User: The target is a MoaD/ThiS family protein from Halobacteria.

Target sequence: MQVEVNCYGAVGEAVGGKSHEMTLEDGATVRTVVERLDERAPGLLDRLLHDDPKPLVVMRNVRHVSIQDGGGTRLEDGDTLALSDPPMPEG

Starting antibody Fv, numbered sequentially along each chain: VH: QVQLQQPGAELVKPGASVKLSCKASGYTLSFDTINWVKQRPGQGLEWIGNIFPPNSQTNYNEKFKRKATLTVDTSSSTAYMQLSSLTSDDSAVYYCVRNDMLRLKFDYWGQGTLVTVSA VL: DIVMTQAAPSVSVTPGESVSISCRSSKSLPEVYGHSLLYWFLQRPGQSPQLLIYRGSDRFSGVPDRFSGSGSGTAFTLRISRVEAEDVGVYYCLQDLESPSTFGAGTKLELK

The predicted pose of the binder on its target:
């Protein structure tokens, strides 16, 4: 399957680019994608699996994976993932 | 400065279609959704749907799924909503509103387009 | 669909006093990254709605600190301290946890 992975802000800087197209095996999950990105940006996988101190915001299409199966959320061909740091309050 | 620009009014006949525009300026379209909201005169707010410009993915309120079609032209930073088979029930102000998905806030509203369906 | 209920269609308040506006959801709104996806807007007469409170309790830029949002689960409150004439309008809550996003019916604030 083919998925598009968009990394925003400091996450994009850490992985070396904003937009990544990935070819994945059937049955791949959000965790699968973050594991590949973790090779370039160590610590991303820990942030996916552990909420503190700095969780990873992940959206599959326009839905937060935190209210789905988290890292275990299954992917489908043509899906778009968005990865970002958590939002900060305005001052 | 972020702005969502909408035309002020549209006068249309029953049975026709209208395409409403929402031009974003003051930022590049990014990790935001553009949401559309209906308000009939003297009534509350109804969410119609949204679009995610990077891949044009949409979500619709089921009530509007056969009424509204959401599109986006990223080269002009303009979102569109087409309303079809217009009736008097479609006479309303229609807002576009940005949801900043990184900051989890609906921060900028257009000024609204008044659609009047009249014979 | 999550139904958002604002039980009071209007409230009247004496200038300088405080008022609370209630919003209830038909389903618990679990937090996303520590935040409720629950929003408050003010629509002044003849204007577009404007954001007051996002993420349940965060004030938007330029919103006076006499506005505060609180609550969790199914029950949420907007409190307005020291109400002024410029606070007159209709207040709407919105949930964005699930599609469709849904508004409450609104609560009109009037001065006595």
């Amino acid at each position: 399957m083919q998925v598009e992975v968009n990394c925003y802000g400091a996450v994009g800087e850490a992985v070396g680019g904003k937009s990544h197209e990935m070819t994945l095996e059937d049955g791949a999950t959000v965790r699968t994608v973050v594991e590949r990105l973790d090779e370039r940006a160590p610590g991303l996988l820990d942030r996916l699996l552990h909420d503190d101190p700095k969780p990873l915001v992940v959206m599959r299409n326009v839905r937060h994976v935190s209210i789905q199966d988290g890292g275990g959320t299954r992917l489908e061909d043509g899906d778009t993932l968005a990865l970002s740091d958590p939002p900060m309050p305005e001052g | 400065q972020v702005q969502l620009q909408q035309p002020g009014a549209e006068l249309v006949k029953p049975g026709a279609s209208v395409k409403l525009s929402c031009k974003a300026s003051g930022y590049t379209l990014s990790f935001d959704t553009i949401n559309w909201v209906k308000q009939r005169p003297g009534q509350g707010l109804e969410w119609i749907g949204n679009i995610f410009p990077p891949n044009s993915q949409t979500n619709y309120n089921e009530k509007f799924k056969r009424k509204a079609t959401l599109t986006v032209d990223t080269s002009s930073s303009t979102a569109y909503m087409q309303l079809s088979s217009l009736t008097s029930d479609d006479s309303a102000v229609y807002y576009c509103v940005r949801n900043d998905m990184l900051r989890l806030k609906f921060d900028y509203w257009g000024q609204g387009t008044l659609v009047t369906v009249s014979a | 669909d999550i139904v958002m209920t604002q039980a009071a269609p209007s409230v009247s308040v004496t200038p300088g006093e405080s008022v609370s506006i209630s919003c209830r959801s038909s389903k618990s709104l679990p937090e996303v990254y520590g935040h409720s996806l629950l929003y408050w807007f003010l629509q002044r007469p003849g204007q577009s709605p404007q954001l007051l409170i996002y993420r349940g309790s965060d004030r938007f830029s330029g919103v006076p600190d006499r506005f505060s949002g609180s609550g969790s689960g199914t029950a949420f409150t907007l409190r307005i301290s020291r109400v002024e004439a410029e606070d007159v309008g209709v207040y709407y809550c919105l949930q964005d946890l699930e599609s469709p996003s849904t508004f409450g019916a609104g609560t009109k604030l009037e001065l006595k």

Reply: All structures and effects described here come from computational prediction, not from measurement.

User: What does the swap light S99D do?

Reply: The modelled interface improves. Light S99, in CDR-L3, has no steady contact, whereas aspartate forms a salt bridge with target R63. The pose shifts, light D96 gains a salt bridge and backbone hydrogen bond to that arginine, and heavy M101 packs against target H64. Pairing R63's positive charge plausibly helps. This candidate becomes the template.

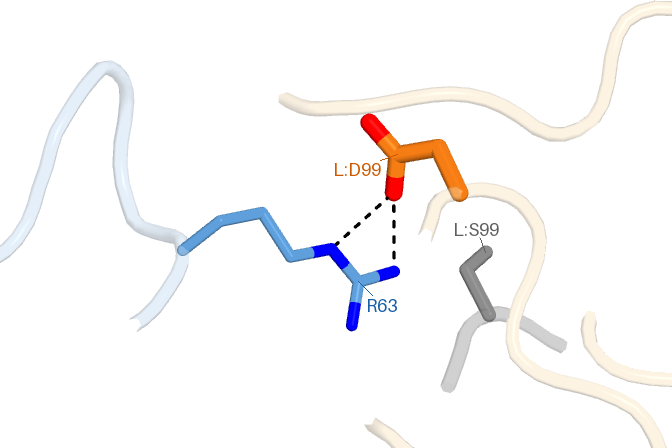
Light S99D beside target R63, with the old side chain gray, the new one orange and the target blue. In every panel, a dashed line is a polar contact in that particular model; the text counts only contacts that most of the models share.

User: And heavy Q57N, in CDR-H2?

Reply: It underperforms in silico. Glutamine rests against target V62 and T80, while asparagine only hydrogen-bonds to T80. Being one carbon shorter, it may lack the reach to keep that packing. The template stands.

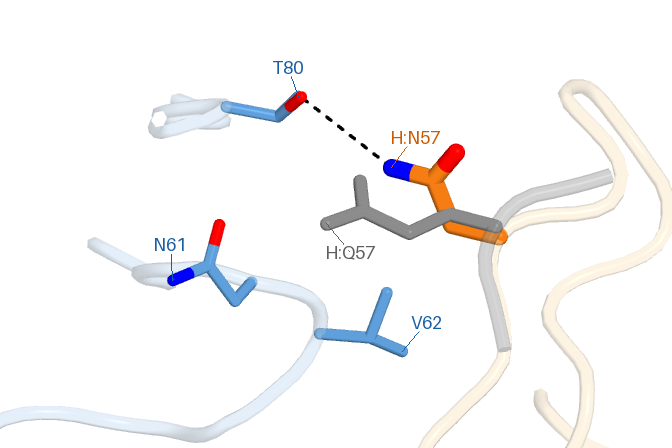
Heavy Q57N with target N61, V62 and T80.

User: How about heavy N59V with light D99Q?

Reply: The pair is disfavored by the calculation and dropped. Valine's side chain cannot make heavy N59's hydrogen bond to the target N61 backbone, and glutamine trades the salt bridge for a graze of target V62 and R63. Light S101 loses its bond to R63 and heavy F52 leaves target Y8, though light Y33 gains target S66. Either swap could be responsible.

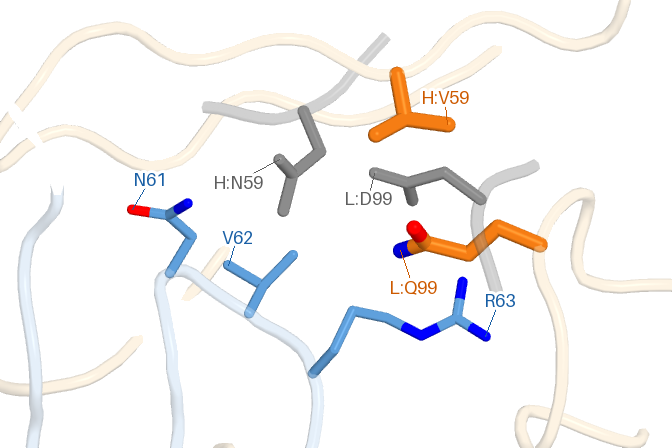
Light D99Q and heavy N59V with target N61, V62 and R63.

User: What happens with heavy F52Y?

Reply: It is far less likely to bind, by the model, and is discarded. In the template, this CDR-H2 phenylalanine lies against target Y8 and V62. The tyrosine candidate has no reliable placement, so I can only infer that an added hydroxyl is too bulky or polar for this spot.

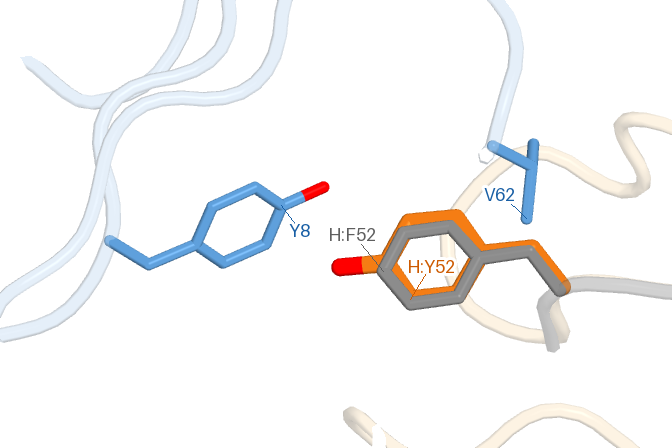
Heavy F52Y, laid onto the template's pose, with target Y8 and V62.

User: Take heavy F31I together with heavy Q57E.

Reply: The modelled interaction gets much weaker, so neither is kept. Heavy F31, in CDR-H1, covers target Y8, M59, A82 and S84, all on strands, and heavy Q57 meets target V62 and T80. The model cannot place the candidate confidently. Isoleucine may cover too little of that surface, but the new charge at 57 could also matter.

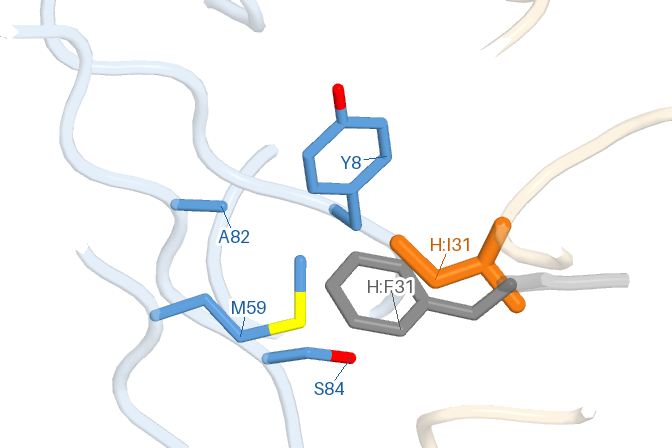
Heavy F31I, laid onto the template's pose, with target Y8, M59, A82 and S84.

User: What about heavy F52H and heavy N55Q?

Reply: The modelled interface deteriorates, leaving the template unchanged. Histidine keeps target V62 but loses Y8, perhaps because its ring is smaller and more polar. Position 55 stays peripheral, brushing target N6 and Y8 instead of N6 and T80. Heavy F31 also loses target S84, heavy M101 loses target H64, and light Y33 loses its bond to the target V58 backbone. The swaps' effects cannot be separated.

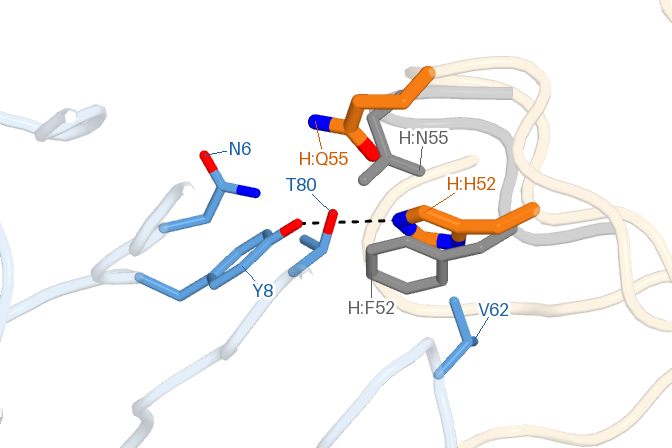
Heavy F52H and N55Q with target N6, Y8, V62 and T80.

User: How does light H35Y with light D99N fare?

Reply: This candidate outperforms in silico and becomes the template. Neither residue at light 35, in CDR-L1, makes steady contact. Asparagine replaces the salt bridge to target R63 with a hydrogen bond, and light L37 now packs against target H64. Neither swap can take sole credit, but a charge at 99 appears dispensable here.

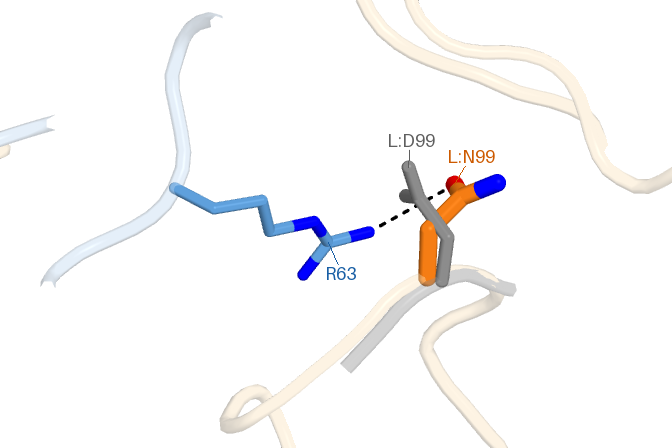
Light D99N with target R63.

User: And light L37S?

Reply: The calculation strongly disfavors it, so leucine stays. Serine loses the packing against target H64, and light Y33 loses its hydrogen bond to the same histidine. The leucine's bulk may help hold that ring in position.

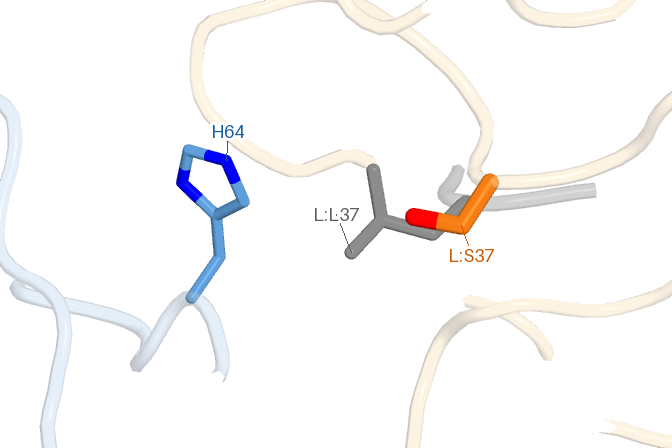
Light L37S with target H64.

User: What comes of heavy F31V plus light S101G?

Reply: By the model, the pair is much less likely to bind, and it is set aside. In the template, heavy F31 spans target Y8, V57, M59 and S84, and light S101 hydrogen-bonds to target R63. No dependable pose emerges. Valine offers less surface and glycine has no hydroxyl, so either could be costly.

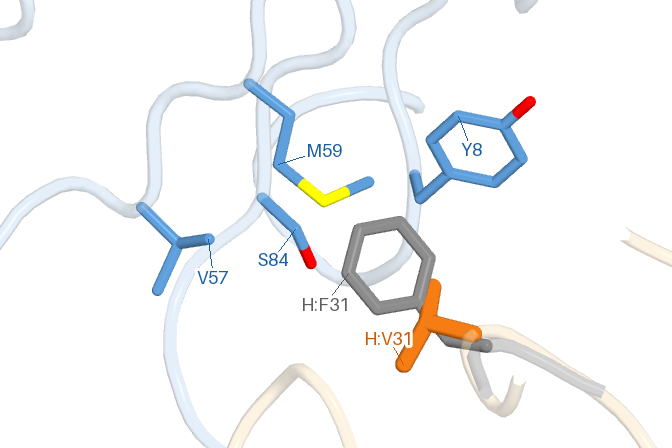
Heavy F31V, laid onto the template's pose, with target Y8, V57, M59 and S84.

User: What does heavy L104T do, in CDR-H3?

Reply: The modelled interface deteriorates sharply, and the swap is rejected. Threonine still packs against target H64, as leucine does, but light Y33's hydrogen bond to H64 disappears. A shorter, branched side chain may support the histidine less well.

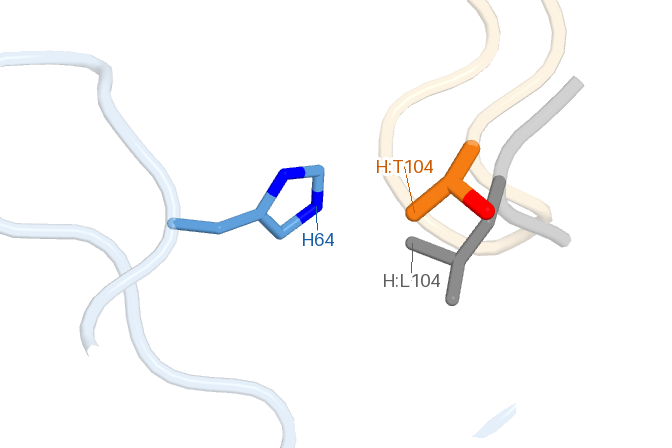
Heavy L104T with target H64.

User: And heavy L104N?

Reply: It underperforms in silico, so leucine remains. Asparagine keeps the packing against target H64 and adds a hydrogen bond to it. The contacts alone don't explain the decline, though partly burying a polar amide may cost more than the bond returns.

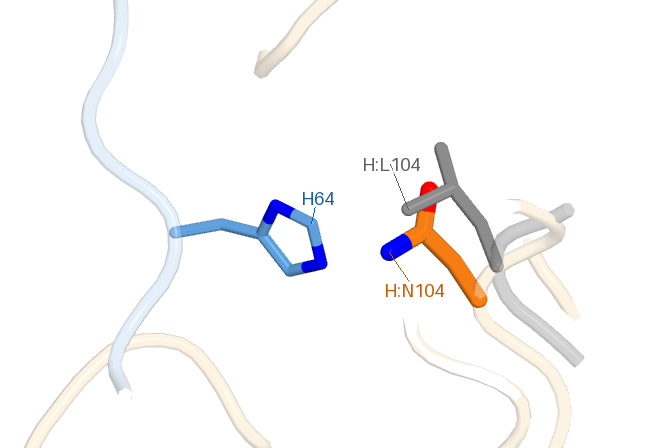
Heavy L104N with target H64.

User: How about heavy T33L with heavy Q57S?

Reply: Together they make the modelled interaction far weaker and are not kept. Leucine, in CDR-H1, packs against target V62, which threonine only skims. Serine merely grazes V62, giving up glutamine's packing on target N61 and V62 and its hydrogen bond to T80. Heavy F52 loses target Y8 and M59, and heavy P54 loses Y8, although light Y54 gains a bond to target E90. Crowding at 33 or lost reach at 57 could be the cause.

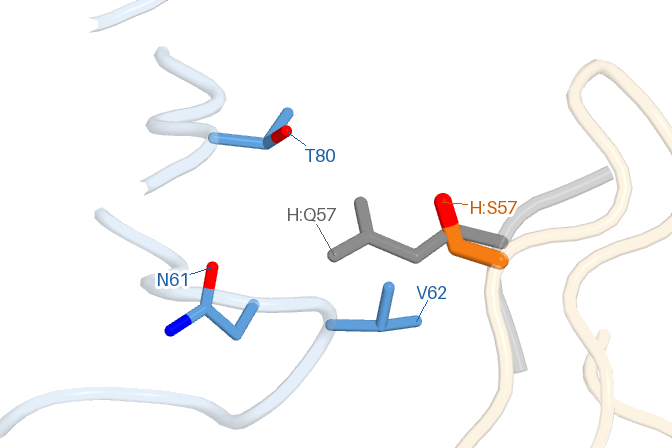
Heavy Q57S with target N61, V62 and T80.

User: What happens with heavy L104G?

Reply: It is heavily disfavored by the calculation, and the template holds. Glycine loses contact with target H64, and light Y33 loses its bond there, while heavy W47 picks up target R63. Alongside threonine and asparagine, this suggests the position needs leucine's nonpolar bulk.

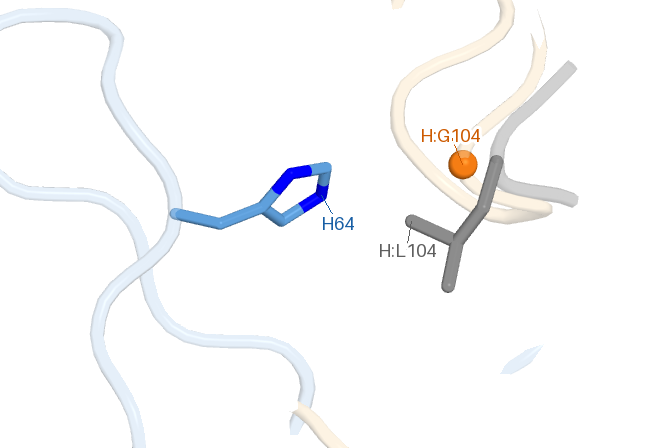
Heavy L104G with target H64.

User: And light S101K?

Reply: It underperforms badly in silico and is dropped. Serine's hydrogen bond to target R63 goes, and lysine finds no steady partner, possibly repelled by the arginine. Heavy L104 and light Y35 gain target P87, and light Y54 bonds to target E90. But heavy F52 loses target M59, heavy P54 loses target Y8, and the heavy M101 backbone loses its bond to target H64.

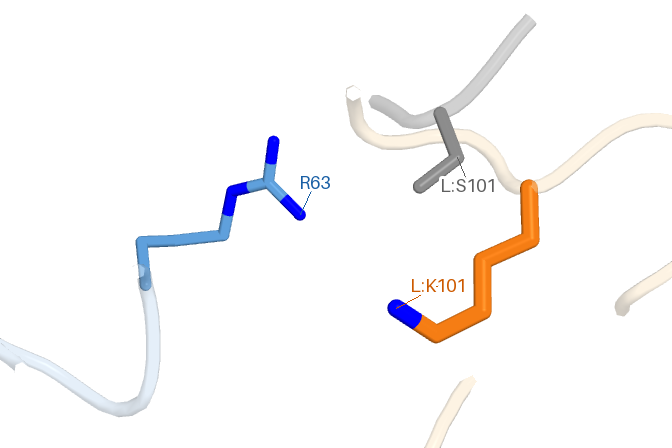
Light S101K with target R63.

User: What about heavy P53S with light L38F?

Reply: The calculation favors this candidate, making it the template. Neither position, in CDR-H2 and CDR-L1 respectively, makes steady target contact before or after, and heavy R103 loses a salt bridge with target E90. The contacts don't explain the gain; an effect on loop shape is only a guess.

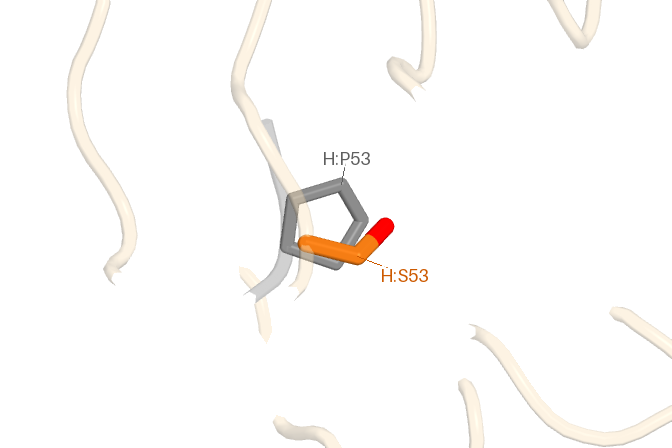
Heavy P53S, with no target residue close enough to draw.

User: What does heavy R103G do?

Reply: The model rates it far less likely to bind, so arginine stays. This CDR-H3 residue packs against target M88, and the glycine candidate cannot be placed with confidence. Glycine removes that packing surface and may also loosen the loop.

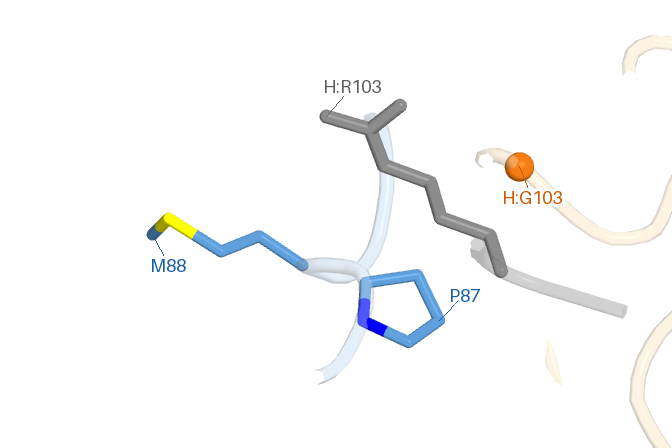
Heavy R103G with target P87 and M88.

User: Which design is best overall, and what does this target want?

Reply: The best carries heavy P53S and light H35Y, L38F and S99N. It far outperforms the start in silico, with a confidently predicted interface.

Its sequence: VH: QVQLQQPGAELVKPGASVKLSCKASGYTLSFDTINWVKQRPGQGLEWIGNIFSPNSQTNYNEKFKRKATLTVDTSSSTAYMQLSSLTSDDSAVYYCVRNDMLRLKFDYWGQGTLVTVSA VL: DIVMTQAAPSVSVTPGESVSISCRSSKSLPEVYGYSLFYWFLQRPGQSPQLLIYRGSDRFSGVPDRFSGSGSGTAFTLRISRVEAEDVGVYYCLQDLENPSTFGAGTKLELK

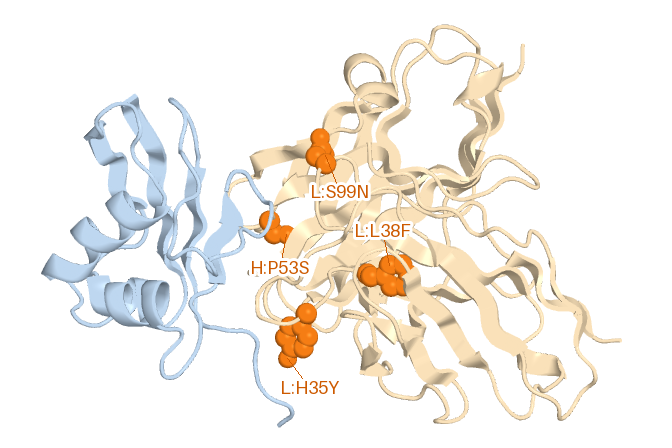
The final complex, with the target pale blue, the binder pale orange and side chains differing from the start as orange spheres.

The predictions favor phenylalanines at heavy 31 and 52, covering the target's largely nonpolar patch of Y8, V57, M59, V62 and A82, though heavy 31 is only changed in pairs. Around target H64, they favor leucines at heavy 104 and light 37, with light Y33 hydrogen-bonding to the histidine. Target R63 suits acidic or small polar partners: light D96, N99 and S101. Heavy Q57 supplies reach toward target N61, V62 and T80, and heavy R103 a long side chain against target M88.

By the model, avoid shrinking these packing residues, adding polarity at heavy 52 or 104, or putting a positive charge at light 101 near target R63.